Supplementary note: stepwise sequence changes in a 64-residue minibinder against an ArsR/SmtB family metalloregulator

The target is a metalloregulator transcription factor of the ArsR/SmtB family from Gammaproteobacteria, and the sequence used may be one domain of it.

Target sequence: MASHAVELLKAMANEWRLMILCQLADGEKTVSELQSILGLSQSALSQHLAVLRRERVVSARKHAQSVSYSLAGEAAPKVMHTLHEVFCEAQGGE

Starting binder sequence: MREINKKYLEAAKSGSEEDQAEAAKYFVEIVLGLLGFDDYDEDELIEVGIKLIKIFLRLRRRFN

The two are predicted to dock like this:
């Protein structure tokens, strides 16, 4: 059995993939929306989404001619929450 | 609690390799507890944790 914790963190430890996860934290988004927000080519975005999907960090939903992604399970949300809790600086510049 | 955040935030941002690993160990132990993972390579997990933390801090700076 491979280490699930290591593979999960490896999937998240990429600048583009972490940005994708941050965007999905406030709701489901289409591939087109993610492309627009991130400025990635379709092929680059597809490659990153495949990694996240393989590790079950996101799930895809087809509707008509569009594909949407959302966070899957509890693992990635808990990791992101912990990052914010431990490494977040005080807000407001004070 | 804020002092703990400051300690590990500073360690992750500008600490020695040893300090960065300690911050990553603290972080990954919290995550493992939340997720219930109990079979892992600690050294590899800490190494990936350091990478993830640094990426997170870089992204936060771009948006703050």
């Amino acid at each position: 059995m491979a280490s699930h914790a290591v593979e999960l963190l490896k999937a998240m430890a990429n600048e583009w993939r972490l940005m994708i996860l941050c965007q999905l934290a406030d709701g489901e988004k289409t591939v087109s929306e993610l492309q627009s927000i991130l400025g990635l080519s379709q092929s680059a975005l597809s490659q990153h989404l495949a990694v996240l999907r393989r590790e079950r960090v996101v799930s895809a939903r087809k509707h008509a001619q569009s594909v949407s992604y959302s966070l899957a399970g509890e693992a990635a949300p808990k990791v992101m929450h912990t990052l914010h809790e431990v490494f977040c600086e005080a807000q407001g510049g004070e | 609690m804020r002092e703990i955040n400051k300690k590990y935030l500073e360690a992750a941002k500008s600490g020695s390799e040893e300090d960065q690993a300690e911050a990553a160990k603290y972080f990954v132990e919290i995550v493992l507890g939340l997720l219930g993972f109990d079979d892992y390579d600690e050294d590899e997990l800490i190494e990936v944790g350091i990478k993830l933390i640094k990426i997170f801090l870089r992204l936060r700076r771009r948006f703050n």

All structures and outcomes below are computed, not measured: they are in silico predictions of binding, taken from a model's interface score.

The first step applies A23G/Y40D/L45A/I55M to the starting sequence, which serves as the first working design. The set ranks far lower, and the working design is unchanged. In the binder's third helix, L45 lies against target A5, V6 and L9, and A45 keeps only light contact with V6 and L9. Also in that helix, I55 covers target A13, N14, E15 and L18, whereas M55 reaches just A13 and N14. G23 in helix 2 and D40 in the following loop lose the faint contacts of their predecessors. A likely contributor is the small alanine, which fills less nonpolar space than leucine.

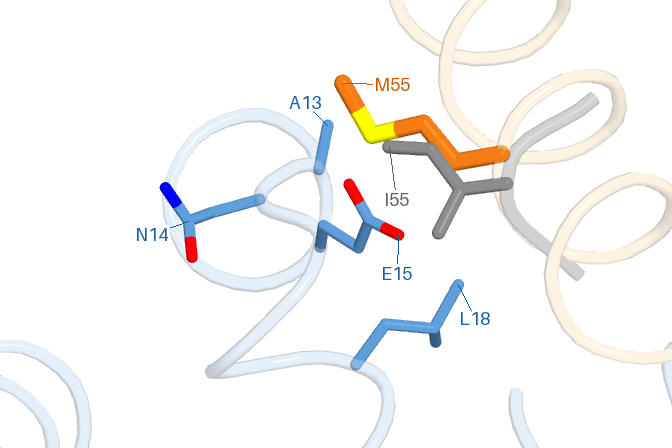
Close-up of I55M, with the old side chain in gray, the new one in orange and target residues A13, N14, E15 and L18 in blue. Each close-up shows one of several predicted models, with close polar atoms joined by dashes; the text counts only contacts that most of the models share.

The second step tries Y26E/F27L in helix 2 with I55K/R62M in helix 3. It is far inferior by the score, and the swaps are dropped. Y26 rests on target V86, and E26 has no lasting contact there. F27 sits among target T82, L83 and F87, while L27 only grazes V79 and T82. K55 loses E15 and L18, and M62 gives up the salt bridge between R62 and target E15. Replacing an aromatic ring with a charged side chain beside V86 probably costs nonpolar contact.

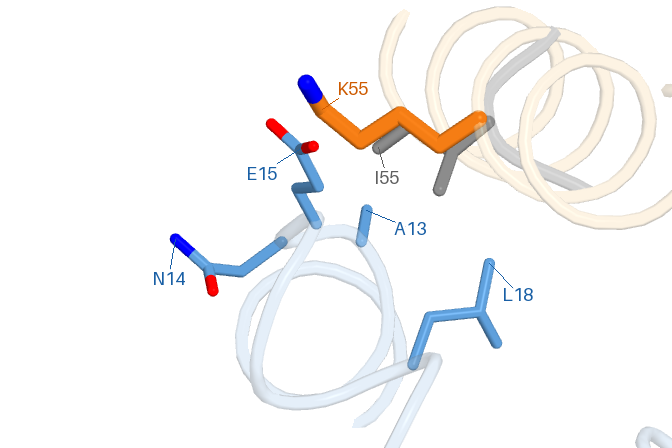
Close-up of I55K, with target residues A13, N14, E15 and L18.

The third step combines M1S/N5D/L34K/F37Y. This set is a better predicted binder and becomes the working design. At the end of helix 2, L34 lies on target K78 and bonds to it through its own backbone. K34 keeps that backbone hydrogen bond and adds a side-chain hydrogen bond to target T82 and a salt bridge with target E85. In helix 1, D5 stays against target V86 but loses the hydrogen bond N5 makes to the backbone of E85. Y37, in the loop after helix 2, contacts target H4 and A5 just as F37 does, and residue 1 touches nothing in either form. The pairing of a positive lysine with a negative glutamate may help, though the swaps are not separated.

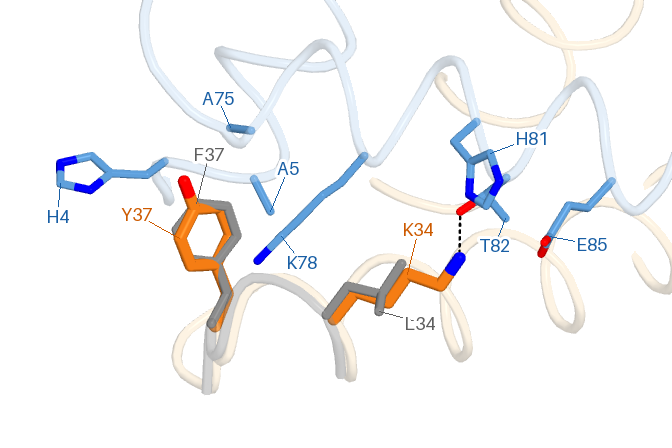
Close-up of F37Y and L34K, with target residues H4, A5, A75, K78, H81, T82 and E85.

The fourth step brings A12D in helix 1 together with F27I/I30M in helix 2. It ranks lower than the working design, which stays in place. D12 still lies against target F87, as A12 does. I27 holds on to target T82 but loses L83 and F87, and M30 loses the contact I30 has with T82. Elsewhere, D5 and Y26 both come away from target V86. Isoleucine has no aromatic ring to set against this nonpolar patch, which is a plausible part of the deficit.

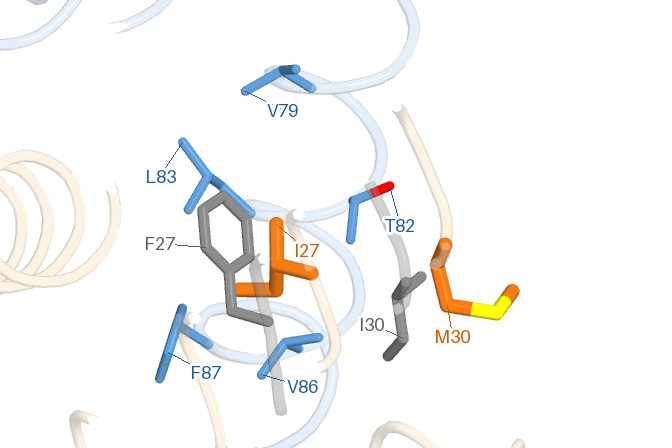
Close-up of F27I and I30M, with target residues V79, T82, L83, V86 and F87.

The fifth step makes Y26A/E44R/L45Y. The result scores far below the working design and is not adopted. At the start of helix 3, E44 touches target V6 and forms a salt bridge with target K10; R44 only skims S3 and V6. Y45 keeps all three nonpolar neighbors of L45 and adds side-chain hydrogen bonds to the backbones of target A2 and V6, so extra contacts do not guarantee a better score. A26 loses target V86. The clearest chemical problem is probably at position 44, where an arginine carries the same charge as K10.

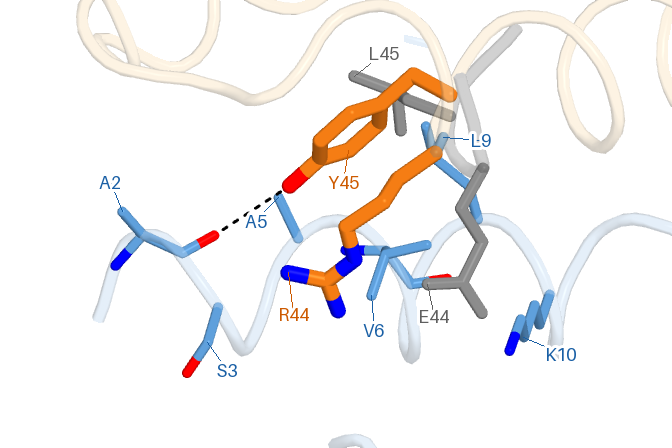
Close-up of L45Y and E44R, with target residues A2, S3, A5, V6, L9 and K10.

The sixth step introduces L9S/L32T/D38T, one swap in each of helix 1, helix 2 and the loop after it. It is computed to be favorable, ranking higher, and all three are carried forward. S9 remains against target F87, the residue L9 contacts. T32 loses a slight touch on target A5, while T38 gains a slight one on A2. K34 no longer makes its backbone hydrogen bond to target K78. These small changes do not explain the gain, and no swap can be singled out for it.

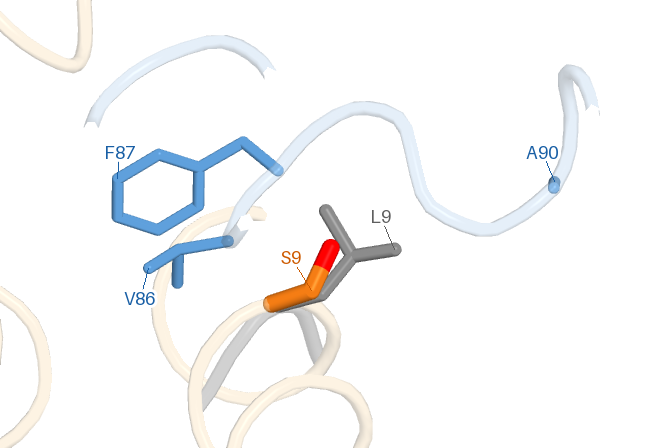
Close-up of L9S, with target residues V86, F87 and A90.

The seventh step consists of R2I/K13F in helix 1, Y26V in helix 2 and I55V in helix 3. It is a poorer predicted binder, so the working design does not move. V55 keeps target N14, E15 and L18 but loses A13. V26 loses target V86, and neither I2 nor F13 holds a lasting contact, where R2 and K13 have faint ones with target E89 and F87. Y37 does gain a hydrogen bond to target H4. Valine is smaller than either residue it replaces here, so reduced nonpolar contact may contribute.

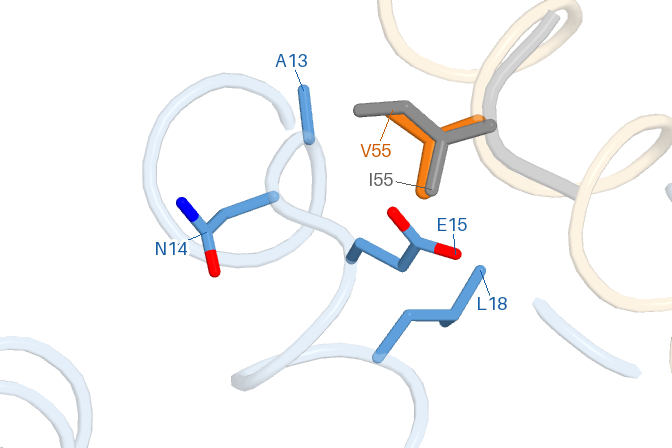
Close-up of I55V, with target residues A13, N14, E15 and L18.

The eighth step has K13M/A23R/Y37F/I55A. By the score it is inferior, and the swaps are discarded. F37 contacts target H4, A5 and L8, where Y37 in this model contacts M1 and A5. R23 gains a firm contact with target F87, but S9 and A12 both lose theirs. A55 retains only N14 of the four target residues around I55, and M13 loses a faint touch on F87. Alanine's small side chain probably leaves much of the I55 site uncovered.

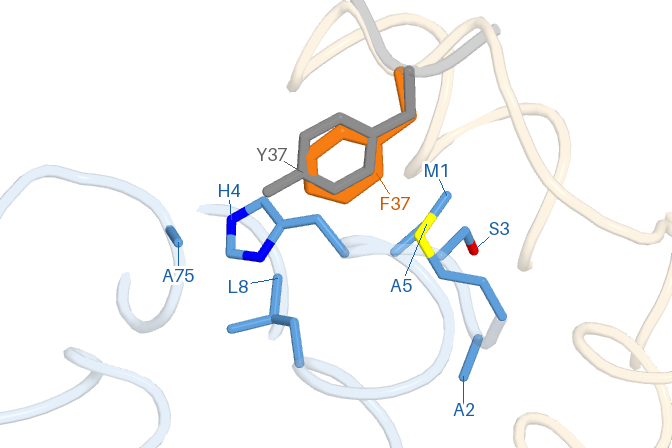
Close-up of Y37F, with target residues M1, A2, S3, H4, A5, L8 and A75.

The ninth step pairs S9F in helix 1 with L52Y/I53M in helix 3. It ranks far below the working design, which remains as it is. L52 is buried among target M12, A13, L18 and L83. Y52 keeps all four, adds L9, and makes a side-chain hydrogen bond to the backbone of L9. F9 shifts from target F87 to A90, while M53 stays on F87. Contacts from D5 and Y26 to V86, and from A12 to F87, disappear. The larger rings at positions 9 and 52 may be hard to accommodate without disturbing helices 1 and 2.

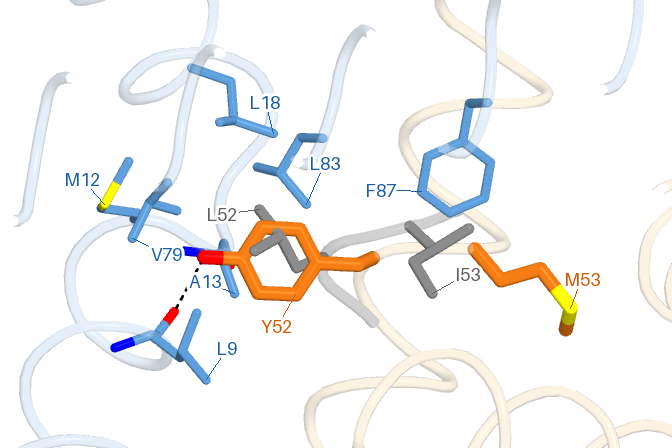
Close-up of L52Y and I53M, with target residues L9, M12, A13, L18, V79, L83 and F87.

The tenth step tests K34T/G36W/L59H. It scores about level with the working design, and the swaps are not kept. T34 lies on target K78 but has neither the hydrogen bond to T82 nor the salt bridge with E85 that K34 makes. W36, in the loop, touches the target no more than G36 does. Near the end of helix 3, H59 keeps target E15 and loses L18 and M19. New contacts from F63 to target L18 and C22, and from N64 to H84, may offset these losses.

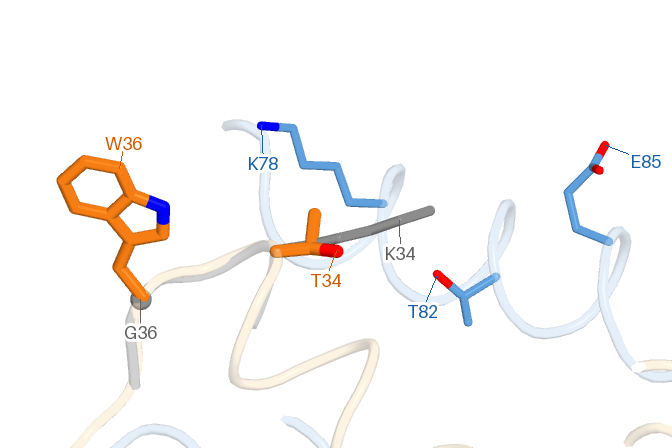
Close-up of K34T and G36W, with target residues K78, T82 and E85.

The eleventh step is R2H/D5E in helix 1 with V31I in helix 2. It is computed to be unfavorable, and the working design stands. The contacts scarcely change: I31 stays on target V79 and T82, and E5 stays on V86. H2 gains target E94 in place of the light touch R2 has on E89. Nothing in these contacts accounts for the lower rank.

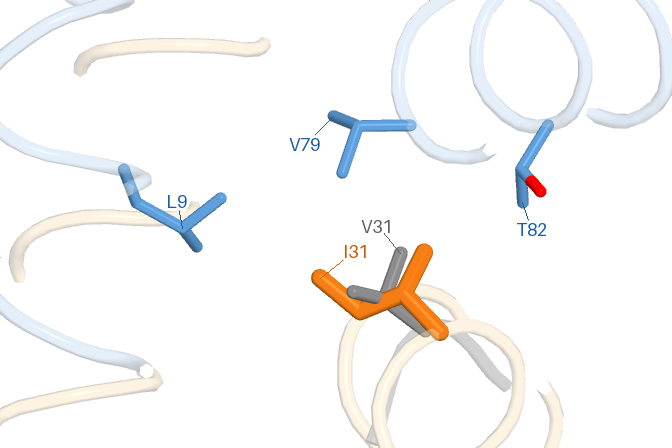
Close-up of V31I, with target residues L9, V79 and T82.

The twelfth step joins L35M in helix 2 to L52F/I55A in helix 3. Its score falls far below that of the working design, and none of it is retained. F52 keeps every target neighbor of L52 and adds L9 and V79. M35 trades target K78 for L8 and V79 while holding A75. A55 is again left with N14 alone, having lost A13, E15 and L18. The loss of nonpolar surface at position 55 is a reasonable suspect, but the three swaps cannot be told apart.

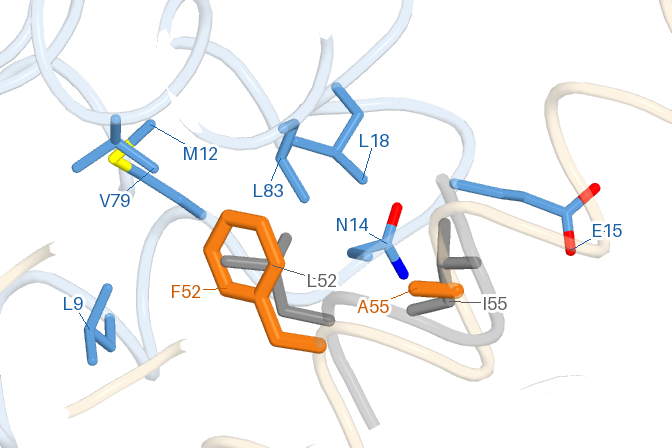
Close-up of L52F and I55A, with target residues L9, M12, N14, E15, L18, V79 and L83.

The thirteenth step applies Y40R/I53L/L59V. The set ranks lower, leaving the working design untouched. R40, in the loop before helix 3, loses the contact Y40 has with target A5. L53 remains on target F87. V59 keeps E15 and M19 but loses L18, and L52 no longer reaches L83. Part of the drop may come from valine being shorter than leucine at position 59.

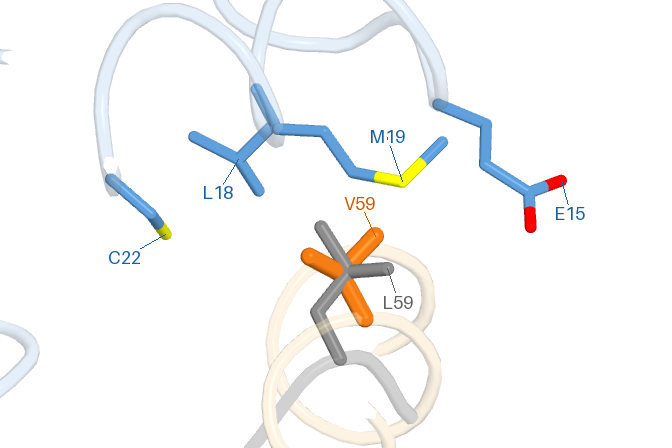
Close-up of L59V, with target residues E15, L18, M19 and C22.

The fourteenth step takes D5E/S9E in helix 1 and Y26S/L35F in helix 2. It is a far poorer predicted binder and is set aside. F35 keeps target A75, gains A5 and V79, and loses K78. E9 and S26 lose target F87 and V86 respectively, while E5 moves from V86 to F87. K34 also loses its salt bridge with target E85. A charged glutamate at position 9 is probably a poor match for nonpolar F87.

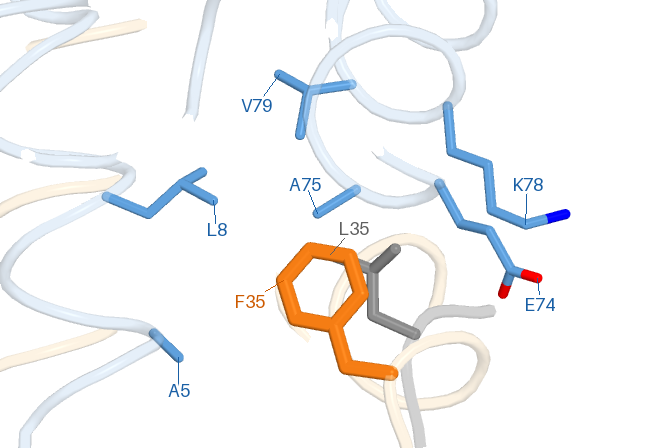
Close-up of L35F, with target residues A5, L8, E74, A75, K78 and V79.

The fifteenth step swaps E10K in helix 1 and R60E/R62K near the end of helix 3. It scores above the working design and replaces it. K62 forms a salt bridge with target E15, whereas R62 has no lasting contact in the model it replaces. E60 lies against target C88, as R60 does, and position 10 is free of the target in both forms. The opposite charges of K62 and E15 offer a sensible partial reason, although E10K and R60E arrive in the same step.

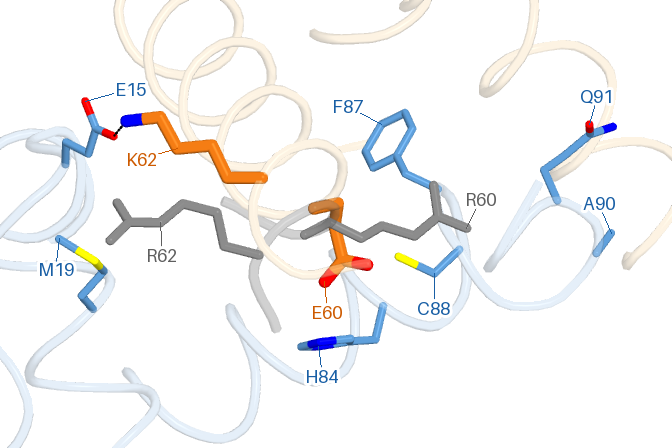
Close-up of R60E and R62K, with target residues E15, M19, H84, F87, C88, A90 and Q91.

The sixteenth step carries K13E/Y40H/E44Q. It is inferior to the working design by the score, and the design is not updated. Q44 still sits on target V6 but loses the salt bridge with K10. H40 loses target A5, E13 loses a faint touch on F87, and L45 comes off L9. Glutamine is neutral and cannot replace glutamate's charge pairing with lysine, which probably matters here.

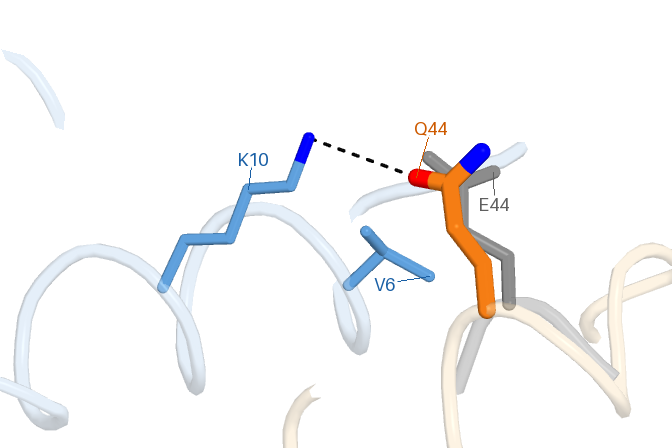
Close-up of E44Q, with target residues V6 and K10.

The seventeenth step places three larger aromatic residues in helix 3: L45W/K51Y/L57F. It ranks lower, and the leucines and lysine remain in the working design. W45 keeps target A5, V6 and L9, and Y51 keeps A13. F57 even firms up a light contact with F87. The listed contacts therefore do not explain the decline; the added bulk may simply fit less well.

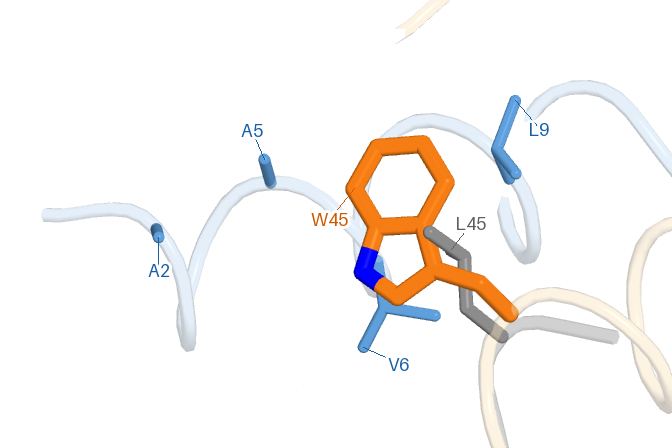
Close-up of L45W, with target residues A2, A5, V6 and L9.

The eighteenth step reverses charge in two places and adds it in a third: I30E/K34E/E60K. It is computed to be far less favorable, and the working design persists. E34 loses the hydrogen bond to target T82 and the salt bridge with E85, keeping only a slight touch on K78. E30 has a weaker hold on T82 than I30, and K60 stays on C88. Placing a negative side chain near the negative E85 is likely to be repulsive.

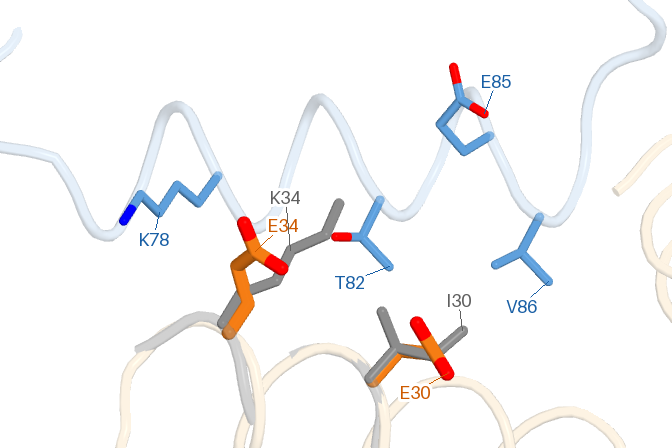
Close-up of K34E and I30E, with target residues K78, T82, E85 and V86.

The nineteenth step uses S9L/K34L/E60P. It comes out roughly equal to the working design and is not adopted. L9 stays on target F87 but lacks the side-chain hydrogen bond S9 makes to that residue's backbone. L34 only brushes K78 and T82, and P60 loses C88. In exchange, K13 forms a salt bridge with target E89, and F63 reaches Q23 and I37. These gains may balance the lost polar contacts.

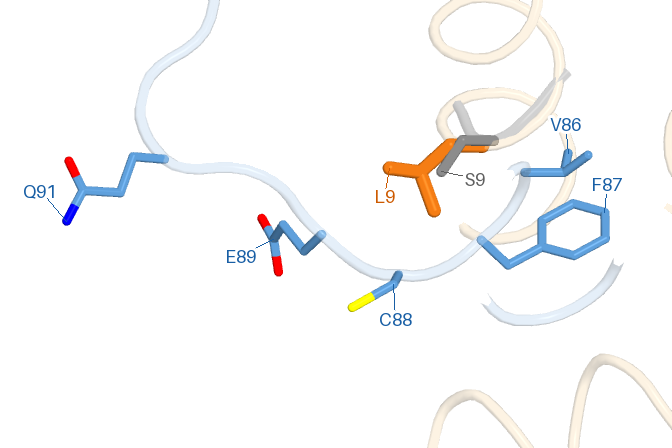
Close-up of S9L, with target residues V86, F87, C88, E89 and Q91.

The overall best is therefore the working design set at the fifteenth step, which ranks far higher than the starting sequence.

Final binder sequence: SREIDKKYSKAAKSGSEEDQAEAAKYFVEIVTGKLGYTDYDEDELIEVGIKLIKIFLRLERKFN

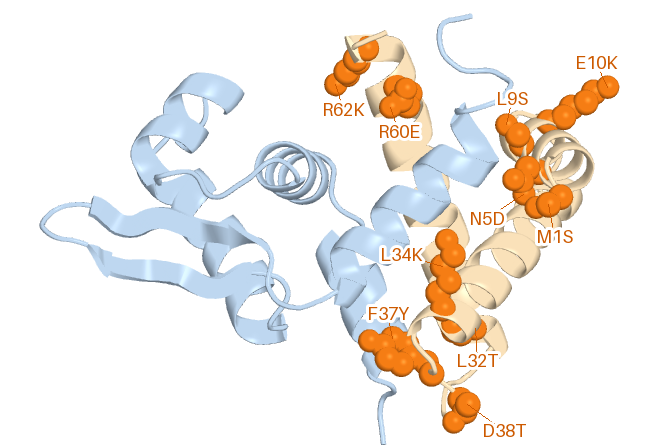
The whole final complex, with the target in pale blue, the binder in pale orange and the side chains that differ from the start as orange spheres.

Taken together, the predictions favor a binder that covers a largely nonpolar surface and places a few charges at its edges. Since every step combines swaps, these lessons are tendencies rather than isolated effects. In helix 2, Y26 and F27 supply aromatic rings toward target V86 and toward T82, L83 and F87; every set that replaces either one ranks lower. I30 and L35 also appear best left as they are. In helix 3, L45, L52, I53 and I55 suit the target's nonpolar patches. Sets with smaller, larger or charged replacements at these positions all score below the working design, even when the contacts listed for the new residue increase. Y40, in the loop beside target A5, shows the same pattern.

For charge, the predictions favor a negative residue at 44 facing target K10, and a positive one at 62 facing E15. Lysine at 34 can pair with E85, but threonine and leucine occur there in sets that score about the same, so the charge is not shown to be essential; glutamate is the choice to avoid. Position 9 seems to accept serine or leucine against F87, while sets carrying phenylalanine or glutamate there rank far lower. Position 59 is less clear, with histidine in a set of equal rank and valine in a lower one. The broad advice is to preserve the well-fitted nonpolar core, match charges at its rim, and not take added contacts alone as a sign of a better design.